# Fitting a helical minibinder to archaeal SRP19

A protein surface that mixes positive charges with exposed aromatic rings poses an awkward chemical problem. The rings can be covered by nonpolar side chains, but the neighboring arginines and lysines are costly to pull away from water unless they receive polar partners. Such a site, much of it on loops, was presented by the archaeal signal recognition particle 19 kDa protein (SRP19).

Target sequence: MARREYNDIILWPEYFDSGISRKKGRRVSKELSVTSPSCEDIFNVCRRLSLNPELEKGRAHPSRWYDPKGRVKVMKKFSKSETIIKVAKALSSRKK

Starting binder, 87 residues: GREEIERLARELHRRGREALRAEIIRHYRERGASPGEVERQVRENLALFDQHFRDEVHDWADEEDPEVIRERAQIVLESGIEYVRRQ

Predicted structure:
């Protein structure tokens, strides 16, 4: 079983959400997080970062089945960890 | 390596699936569901588990620590149990 599709990274809104615990999916510190980011916000940031994003509405994070917030699939241009940080910084600067 | 992570993922998938199946059966039987209704709910909720587990495996792309992987798999299972209990 493949661990992921070749050259794609999945970004869930929970990764960046200040109201979500790390156990439930947050992947950045609260200082880098934002309040209730939408998958559309993430899509727009990824487009500006030239990550060739695709929006997949209706999908729920595996740790939060009851609350589908969508997700964004992006081209793997950097490692997943680097991509998450770049997106978080861009989201934070917009939500000022 | 890669093969070990994939083997671990398959094992955790199977074990989680079995645990969730038991919970679905218990939940719906407690509520008086017919055997046919219980079987339908098992099928539908296990299909959801399979989808979520695949999504979680994609999230493990750079993770090589089996303890972290086991913890993450457990969280998916717990989310499934919580989901079933809200039905």
């Amino acid at each position: 079983m493949a661990r992921r599709e070749y050259n794609d990274i999945i970004l869930w809104p929970e990764y960046f959400d200040s109201g979500i615990s790390r156990k439930k999916g947050r992947r950045v510190s609260k200082e880098l997080s934002v309040t209730s980011p939408s998958c559309e916000d993430i899509f727009n940031v990824c487009r500006r970062l030239s990550l060739n994003p695709e929006l997949e509405k209706g999908r729920a994070h595996p740790s939060r089945w009851y609350d589908p917030k969508g997700r964004v699939k992006v081209m793997k241009k950097f490692s997943k960890s680097e991509t998450i940080i770049k997106v978080a910084k861009a989201l934070s600067s917009r939500k000022k | 390596g890669r093969e070990e992570i994939e083997r671990l993922a398959r094992e955790l998938h199977r074990r989680g699936r079995e645990a969730l199946r038991a919970e679905i059966i218990r939940h719906y039987r407690e509520r008086g569901a017919s055997p046919g209704e219980v079987e339908r709910q098992v099928r539908e909720n296990l299909a959801l588990f399979d989808q979520h587990f695949r999504d979680e495996v994609h999230d493990w792309a750079d993770e090589e620590d089996p303890e972290v992987i086991r913890e993450r798999a457990q969280i998916v299972l717990e989310s499934g149990i919580e989901y079933v209990r809200r039905q």

All structures and binding outcomes here were predicted by computation, and none was measured. A script chose the mutations, and each candidate was built on and compared with the template, meaning the best design up to that point.

In the starting model, binder helices 2 and 3 met the target loop running from A60 to Y66. Binder L48, F49, H52 and Y83 lay against target W65, while binder D55 formed salt bridges with target R59 and R71, and binder D59 with target R27 and K80.

## The target loop around P62 and W65

The first candidate combined L48S, D55R, E63K and S79Y, and was predicted to bind far more loosely than the template. It could not be placed reliably on the target, so only the old contacts offered clues. D55R put a positive charge where an acid had paired with arginines. S79Y put a large ring where a small hydroxyl had hydrogen-bonded to the backbone of target S63, R64 and W65. L48S reduced the cover on target W65, while binder E63 had held no lasting contact. No single mutation could be blamed.

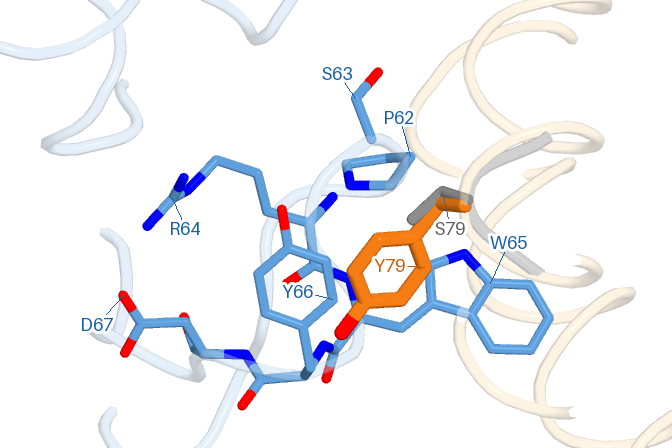
Binder S79Y, laid onto the template's pose beside target P62 to D67, with the old side chain gray, the new one orange and target residues blue. Dashes in these pictures mark polar contacts in a single prediction; the text follows the consensus of the predictions, so the two can differ.

Introduced into the template, L48V and E82Y produced a large predicted loss in binding. No dependable complex emerged. Binder L48 had rested on target W65 and binder E82 on target Y66. The shorter, branched valine may have covered its ring poorly, or the tyrosine may have fitted badly.

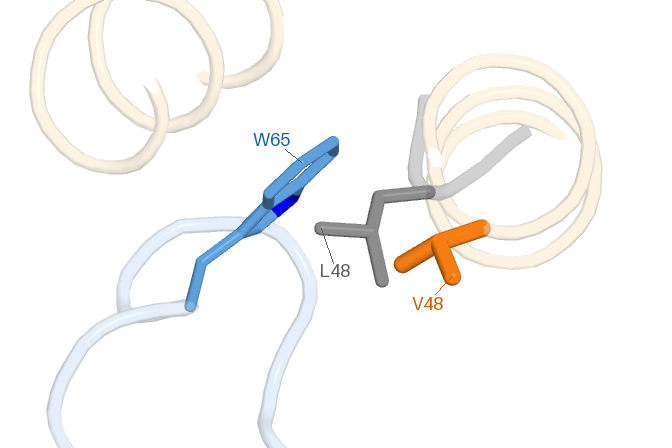
Binder L48V beside target W65.

Next came V76M with G80H. The computed verdict was a large loss, with the binding geometry unresolved. Binder V76 had sat against target P62, and binder G80 had only grazed target W65. Both mutations added bulk where helix 3 faced the loop, so crowding was a plausible cause.

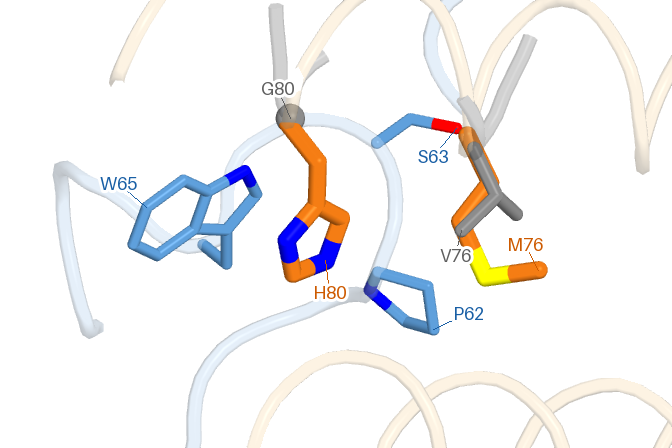
Binder V76M and G80H near target P62, S63 and W65.

With E56K and Y83F, the binder was expected to be much looser than the template, and the model settled on no clear arrangement. Binder E56 had touched target P62, and lysine reversed its charge near a largely basic site. Binder Y83 had lain on target W65 and Y66, and phenylalanine kept the ring but dropped the hydroxyl. The two effects could not be separated.

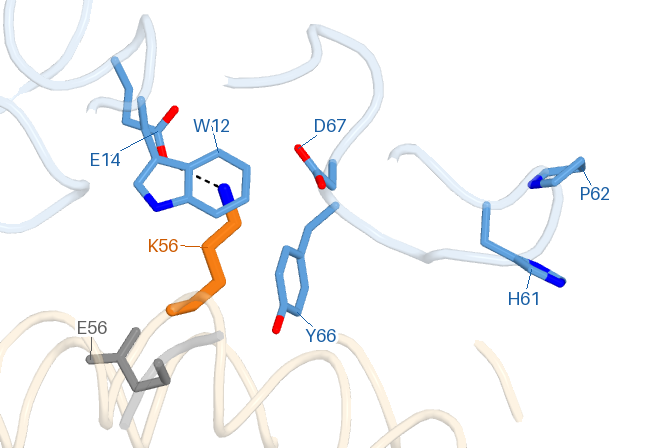
Binder E56K with target W12, E14, H61, P62, Y66 and D67.

## The target's N-terminal segment

On its own, H58R produced a predicted gain in binding. The histidine had made no persistent contact. Arginine lay along target Y6 and I10, formed a salt bridge with target D8 and hydrogen-bonded to the D8 backbone, while binder R54 picked up target M1. The patch seemed to suit a long side chain with a nonpolar stem and a positive, hydrogen-donating tip. This candidate became the template.

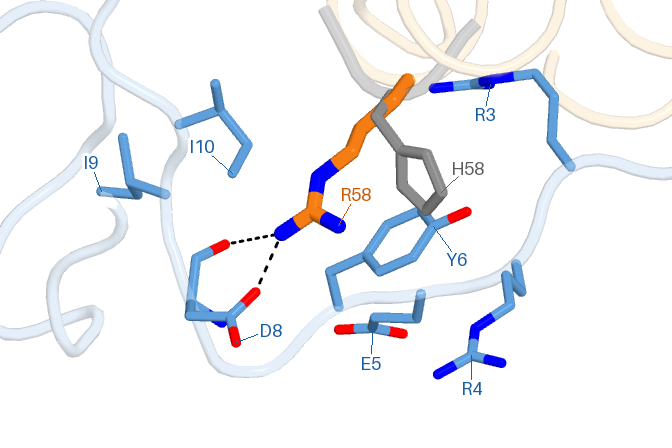
Binder H58R beside target Y6, D8 and I10.

E6D, L48S, F49I and R58L were assessed together. The predicted verdict was a large loss, and no trustworthy pose was found. Leucine at 58 could offer target D8 neither charge nor hydrogen bond. L48S and F49I shrank side chains that had covered target W65, and E6D shortened one that had touched target R3. Several parts of the interface were thus disturbed at once.

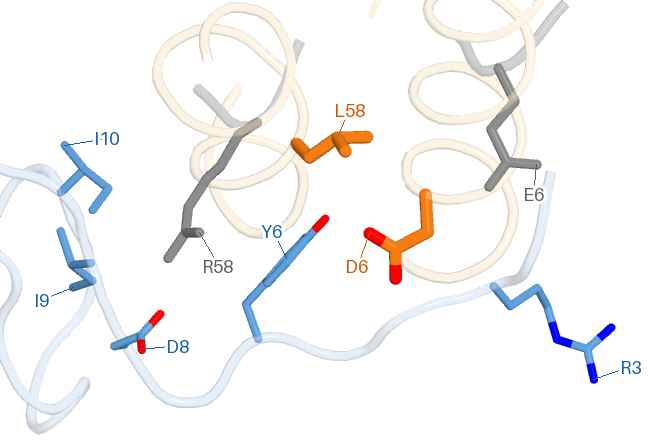
Binder R58L and E6D near target R3, Y6, D8 and I10.

## Helix 3 and the rim of the site

The candidate carrying E78A and E82L was modelled as looser than the template. Position 78 stayed clear of the target, and binder L82 met target Y66 as the glutamate had. Elsewhere, binder R54 lost target M1. Removing negative charge may have reduced attraction to the basic surface, but the contacts explained little.

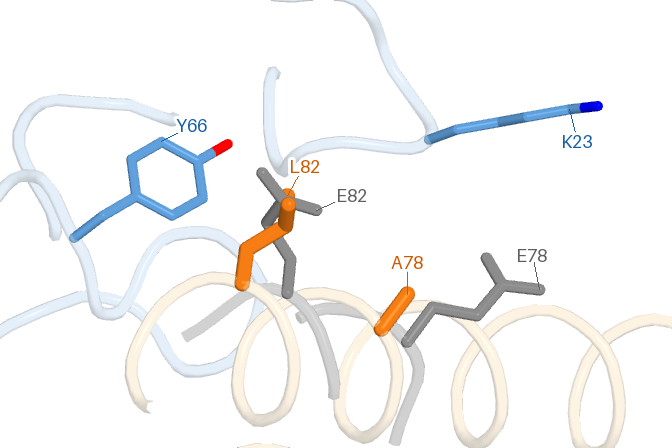
Binder E82L and E78A with target K23 and Y66.

Placed in the template, E56F and I75V produced a gain in computed binding. Binder F56 remained on target P62, now offering an aromatic face, a common partner for proline. Binder V75 kept target K23 and S63 and added K24.

The surroundings shifted too. Binder D59 gained a backbone hydrogen bond with target R27, binder W60 settled against that arginine, and binder R72 no longer held its like charge close to it. Binder V57 moved from target R3 to M1, which binder R54 released. The helices may have seated better, though neither mutation could take sole credit. Both were carried forward.

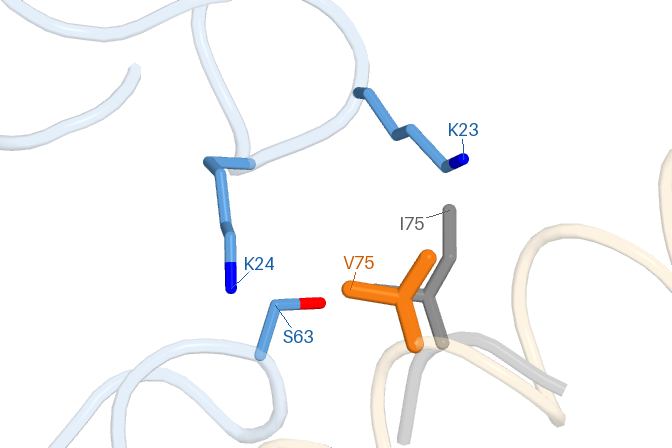
Binder I75V beside target K23, K24 and S63.

A61D and I69W followed, and the predicted verdict was neutral. Binder D61 only brushed target R3 and Y6, position 69 remained out of regular contact, and binder V57 lost target M1. These positions seemed too peripheral to add much, and the template was kept.

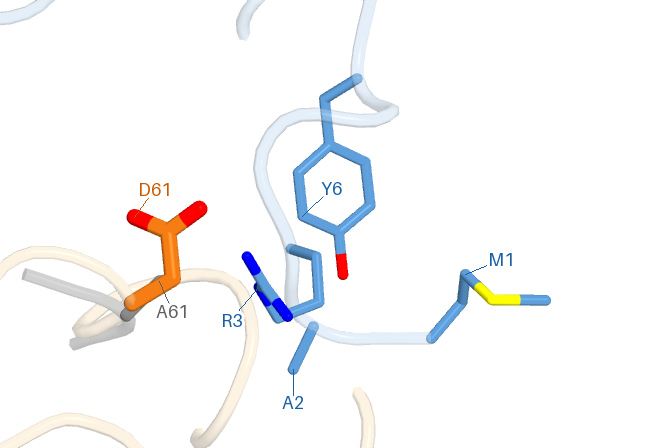
Binder A61D near target M1, A2, R3 and Y6.

## The end of helix 2 and the cover on W65

With V57I and R58Y, the binder was expected to be looser than the template. Neither new side chain held onto the target. Position 57 gave up target M1, and position 58 gave up target Y6, I10 and D8. Tyrosine was large but could not supply a salt bridge, which probably contributed.

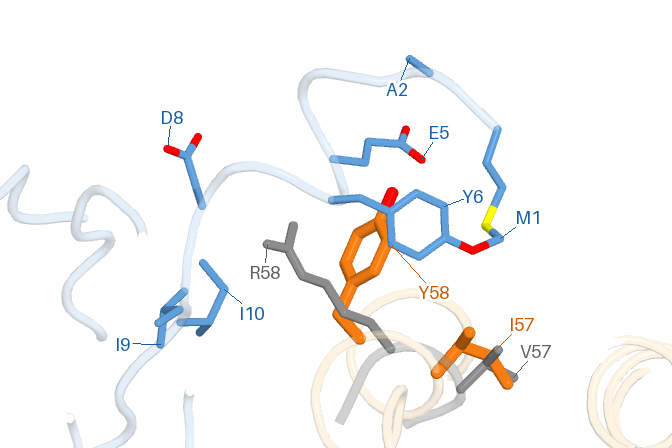
Binder R58Y and V57I near target M1, Y6, D8 and I10.

Introduced together, L20F, V57E, D59E and W60Y produced a predicted gain in binding. Binder E59 preserved the aspartate's contacts with target Y15, R27 and K80, but exchanged a hydrogen bond to target H61 for one to W12. Its extra methylene may have positioned the carboxylate better. Binder F20 stayed on target W65 and binder E57 on target M1, whereas binder Y60 let go of target R27.

Farther off, binder E71 gained packing and a salt bridge with target K23, and binder V76 a backbone hydrogen bond with target W65. Binder F49, D55 and R72 lost contacts with target W65, W12 and R22, respectively. The benefit belonged to the whole set, which became the template.

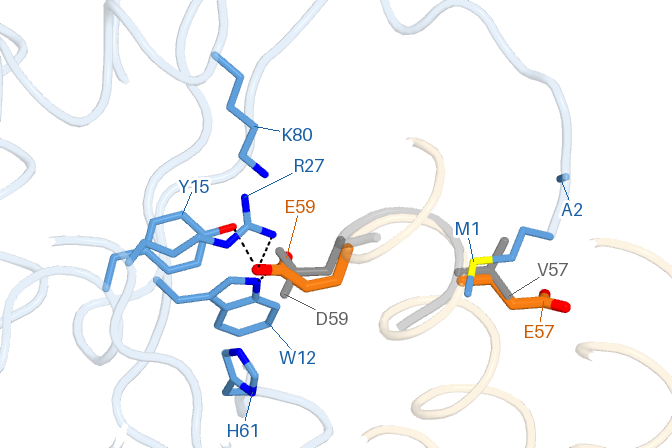
Binder D59E and V57E with target M1, W12, Y15, R27, H61 and K80.

F20Y was tried alone, and the computed verdict was neutral. Either ring lay against target W65, so the hydroxyl appeared to be tolerated without being useful. New contacts from binder E6, D62 and S79 to target A2, R3 and W65, respectively, brought no net advantage. F20 stayed.

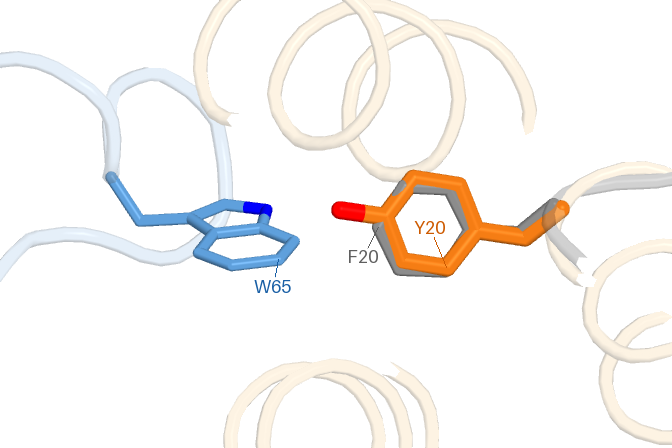
Binder F20Y beside target W65.

## The charged and aromatic flanks

The candidate with E6W, E59K, E71W and E82D was predicted to be far looser than the template. Its position on the target was uncertain. E59K set a positive charge where an acid had bridged target R27 and K80, and E71W removed the acidic partner of target K23. Those were likelier causes than the changes at binder E6, which had scarcely reached the target, or binder E82, which had leaned on target Y66.

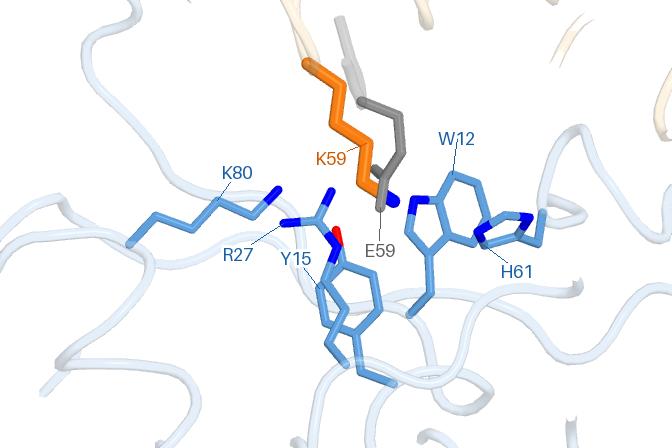
Binder E59K, laid onto the template's pose among target W12, Y15, R27, H61 and K80.

By itself, E82I produced no net change in predicted binding. Isoleucine met target Y66 as glutamate had, while binder I5 gained target M1 and binder V75 gained target K23. Position 82 therefore did not seem to need its charge, suggesting that the earlier loss with E78A and E82L was not simply due to removing this acid. The template was unchanged.

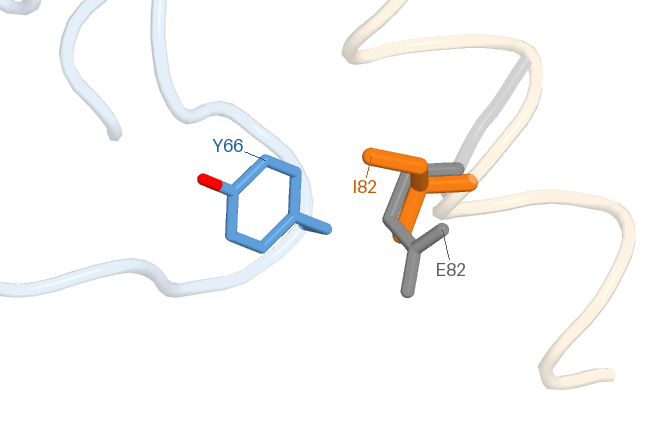
Binder E82I beside target Y66.

## Positions facing target D8, M1 and the W65 loop

L48Y was paired with R58V, and the modelled verdict was a loss. Binder Y48 still covered target W65, but binder V58 lost every contact the arginine had made with target Y6, D8 and I10. Binder E59 also lost its hydrogen bond to target W12, although binder V75 gained target K23. The short, uncharged valine was the more obvious suspect.

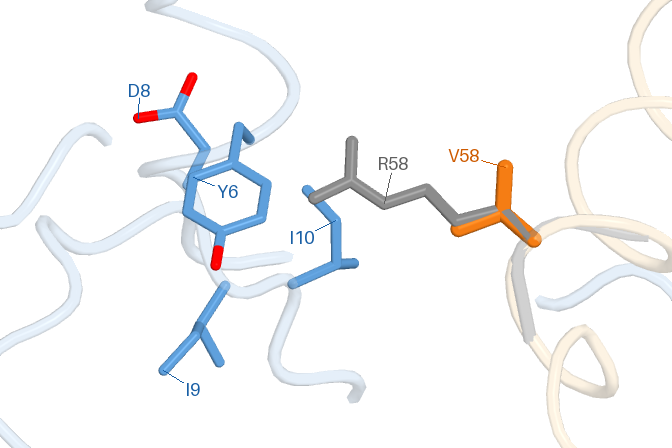
Binder R58V near target Y6, D8 and I10.

With A9M, Q51K, R58W and S79V, the binder was computed to be much looser than the template. Binder M9 lost the alanine's contact with target M1, and binder K51 brought a like charge close to target R59. Binder W58 abandoned the D8 patch and merely skimmed target E5. Binder V79 still fitted against the loop but, lacking a hydroxyl, lost the hydrogen bonds to the backbone of target R64 and W65. Binder F49 regained target W65 as binder E82 left target Y66. Several defects may have added up.

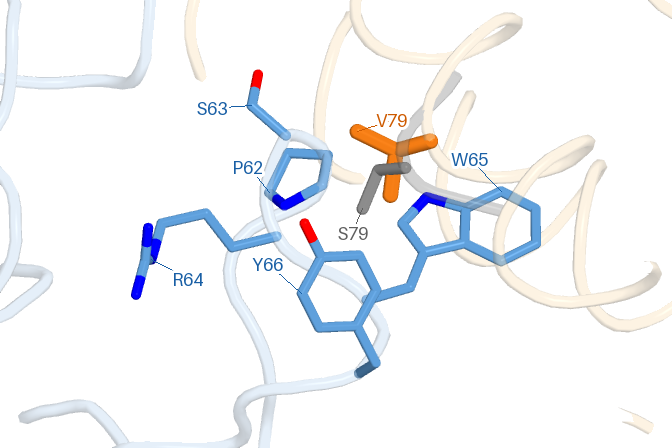
Binder S79V beside target P62 to Y66.

Introduced alone, E6W left predicted binding about the same. The tryptophan rested on target M1, which the glutamate had only grazed. Binder V75 gained target K23, and binder S79 a hydrogen bond to the backbone of target S63. Covering the chain terminus seemed to be worth little, and E6 was retained. E6W was therefore unlikely to explain the large loss it had accompanied earlier.

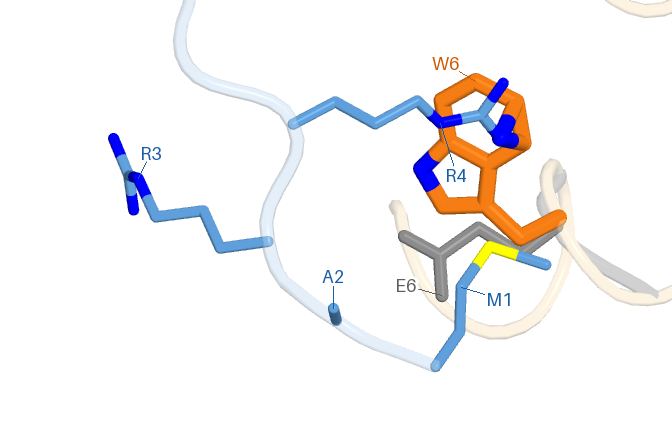
Binder E6W near target M1 to R4.

H52M and R58W were assessed as a pair, and the predicted verdict was a loss. Binder M52 kept target P62 and W65 but lost A60. Binder W58 lay on target R3 and R4 instead of Y6, D8 and I10. Added contacts from binder F49, V75 and S79 did not compensate. Stacking on arginines was apparently no substitute for pairing with target D8, although H52M may have shared the blame.

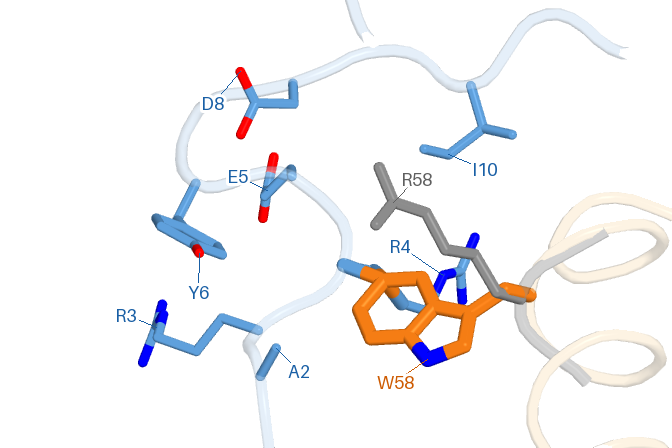
Binder R58W near target R3, R4, Y6, D8 and I10.

## What the site asks of a binder

The best design carried L20F, E56F, V57E, H58R, D59E, W60Y and I75V. It was predicted to bind far better than the starting design, with a confidently modelled interface.

Final sequence: GREEIERLARELHRRGREAFRAEIIRHYRERGASPGEVERQVRENLALFDQHFRDFEREYADEEDPEVIRERAQVVLESGIEYVRRQ

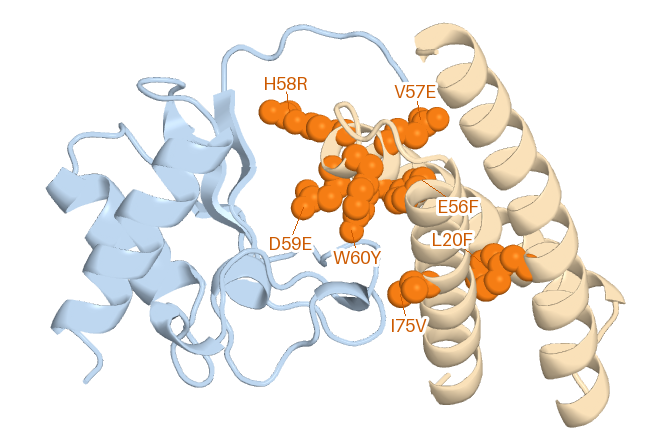
The whole final complex, with the target pale blue, the binder pale orange and the side chains that differ from the start shown as orange spheres.

The predictions favored arginine at binder position 58, reaching across target Y6 and I10 to D8. It was the only gain traced to a single mutation, and every candidate that replaced it fared worse, though always with other changes present. They also favored acids facing the target's bases: binder D55 at R59 and R71, binder E59 at R27 and K80, and binder E71 at K23.

On the target loop, the preferred design placed binder H52, F56 and V76 against P62, and binder F20, L48, H52 and Y83 against W65. Helix 3 stayed compact there, with V75, V76, G80 and a serine at 79 that hydrogen-bonded to the target backbone. Positions 6, 61, 69 and 82 tolerated some substitutions without predicted benefit.

Mostly on the evidence of combined mutations, the predictions argued against positive charge at binder positions 51, 55, 56 and 59, smaller side chains at 48, added bulk at 76, 79 and 80, and uncharged side chains at 58.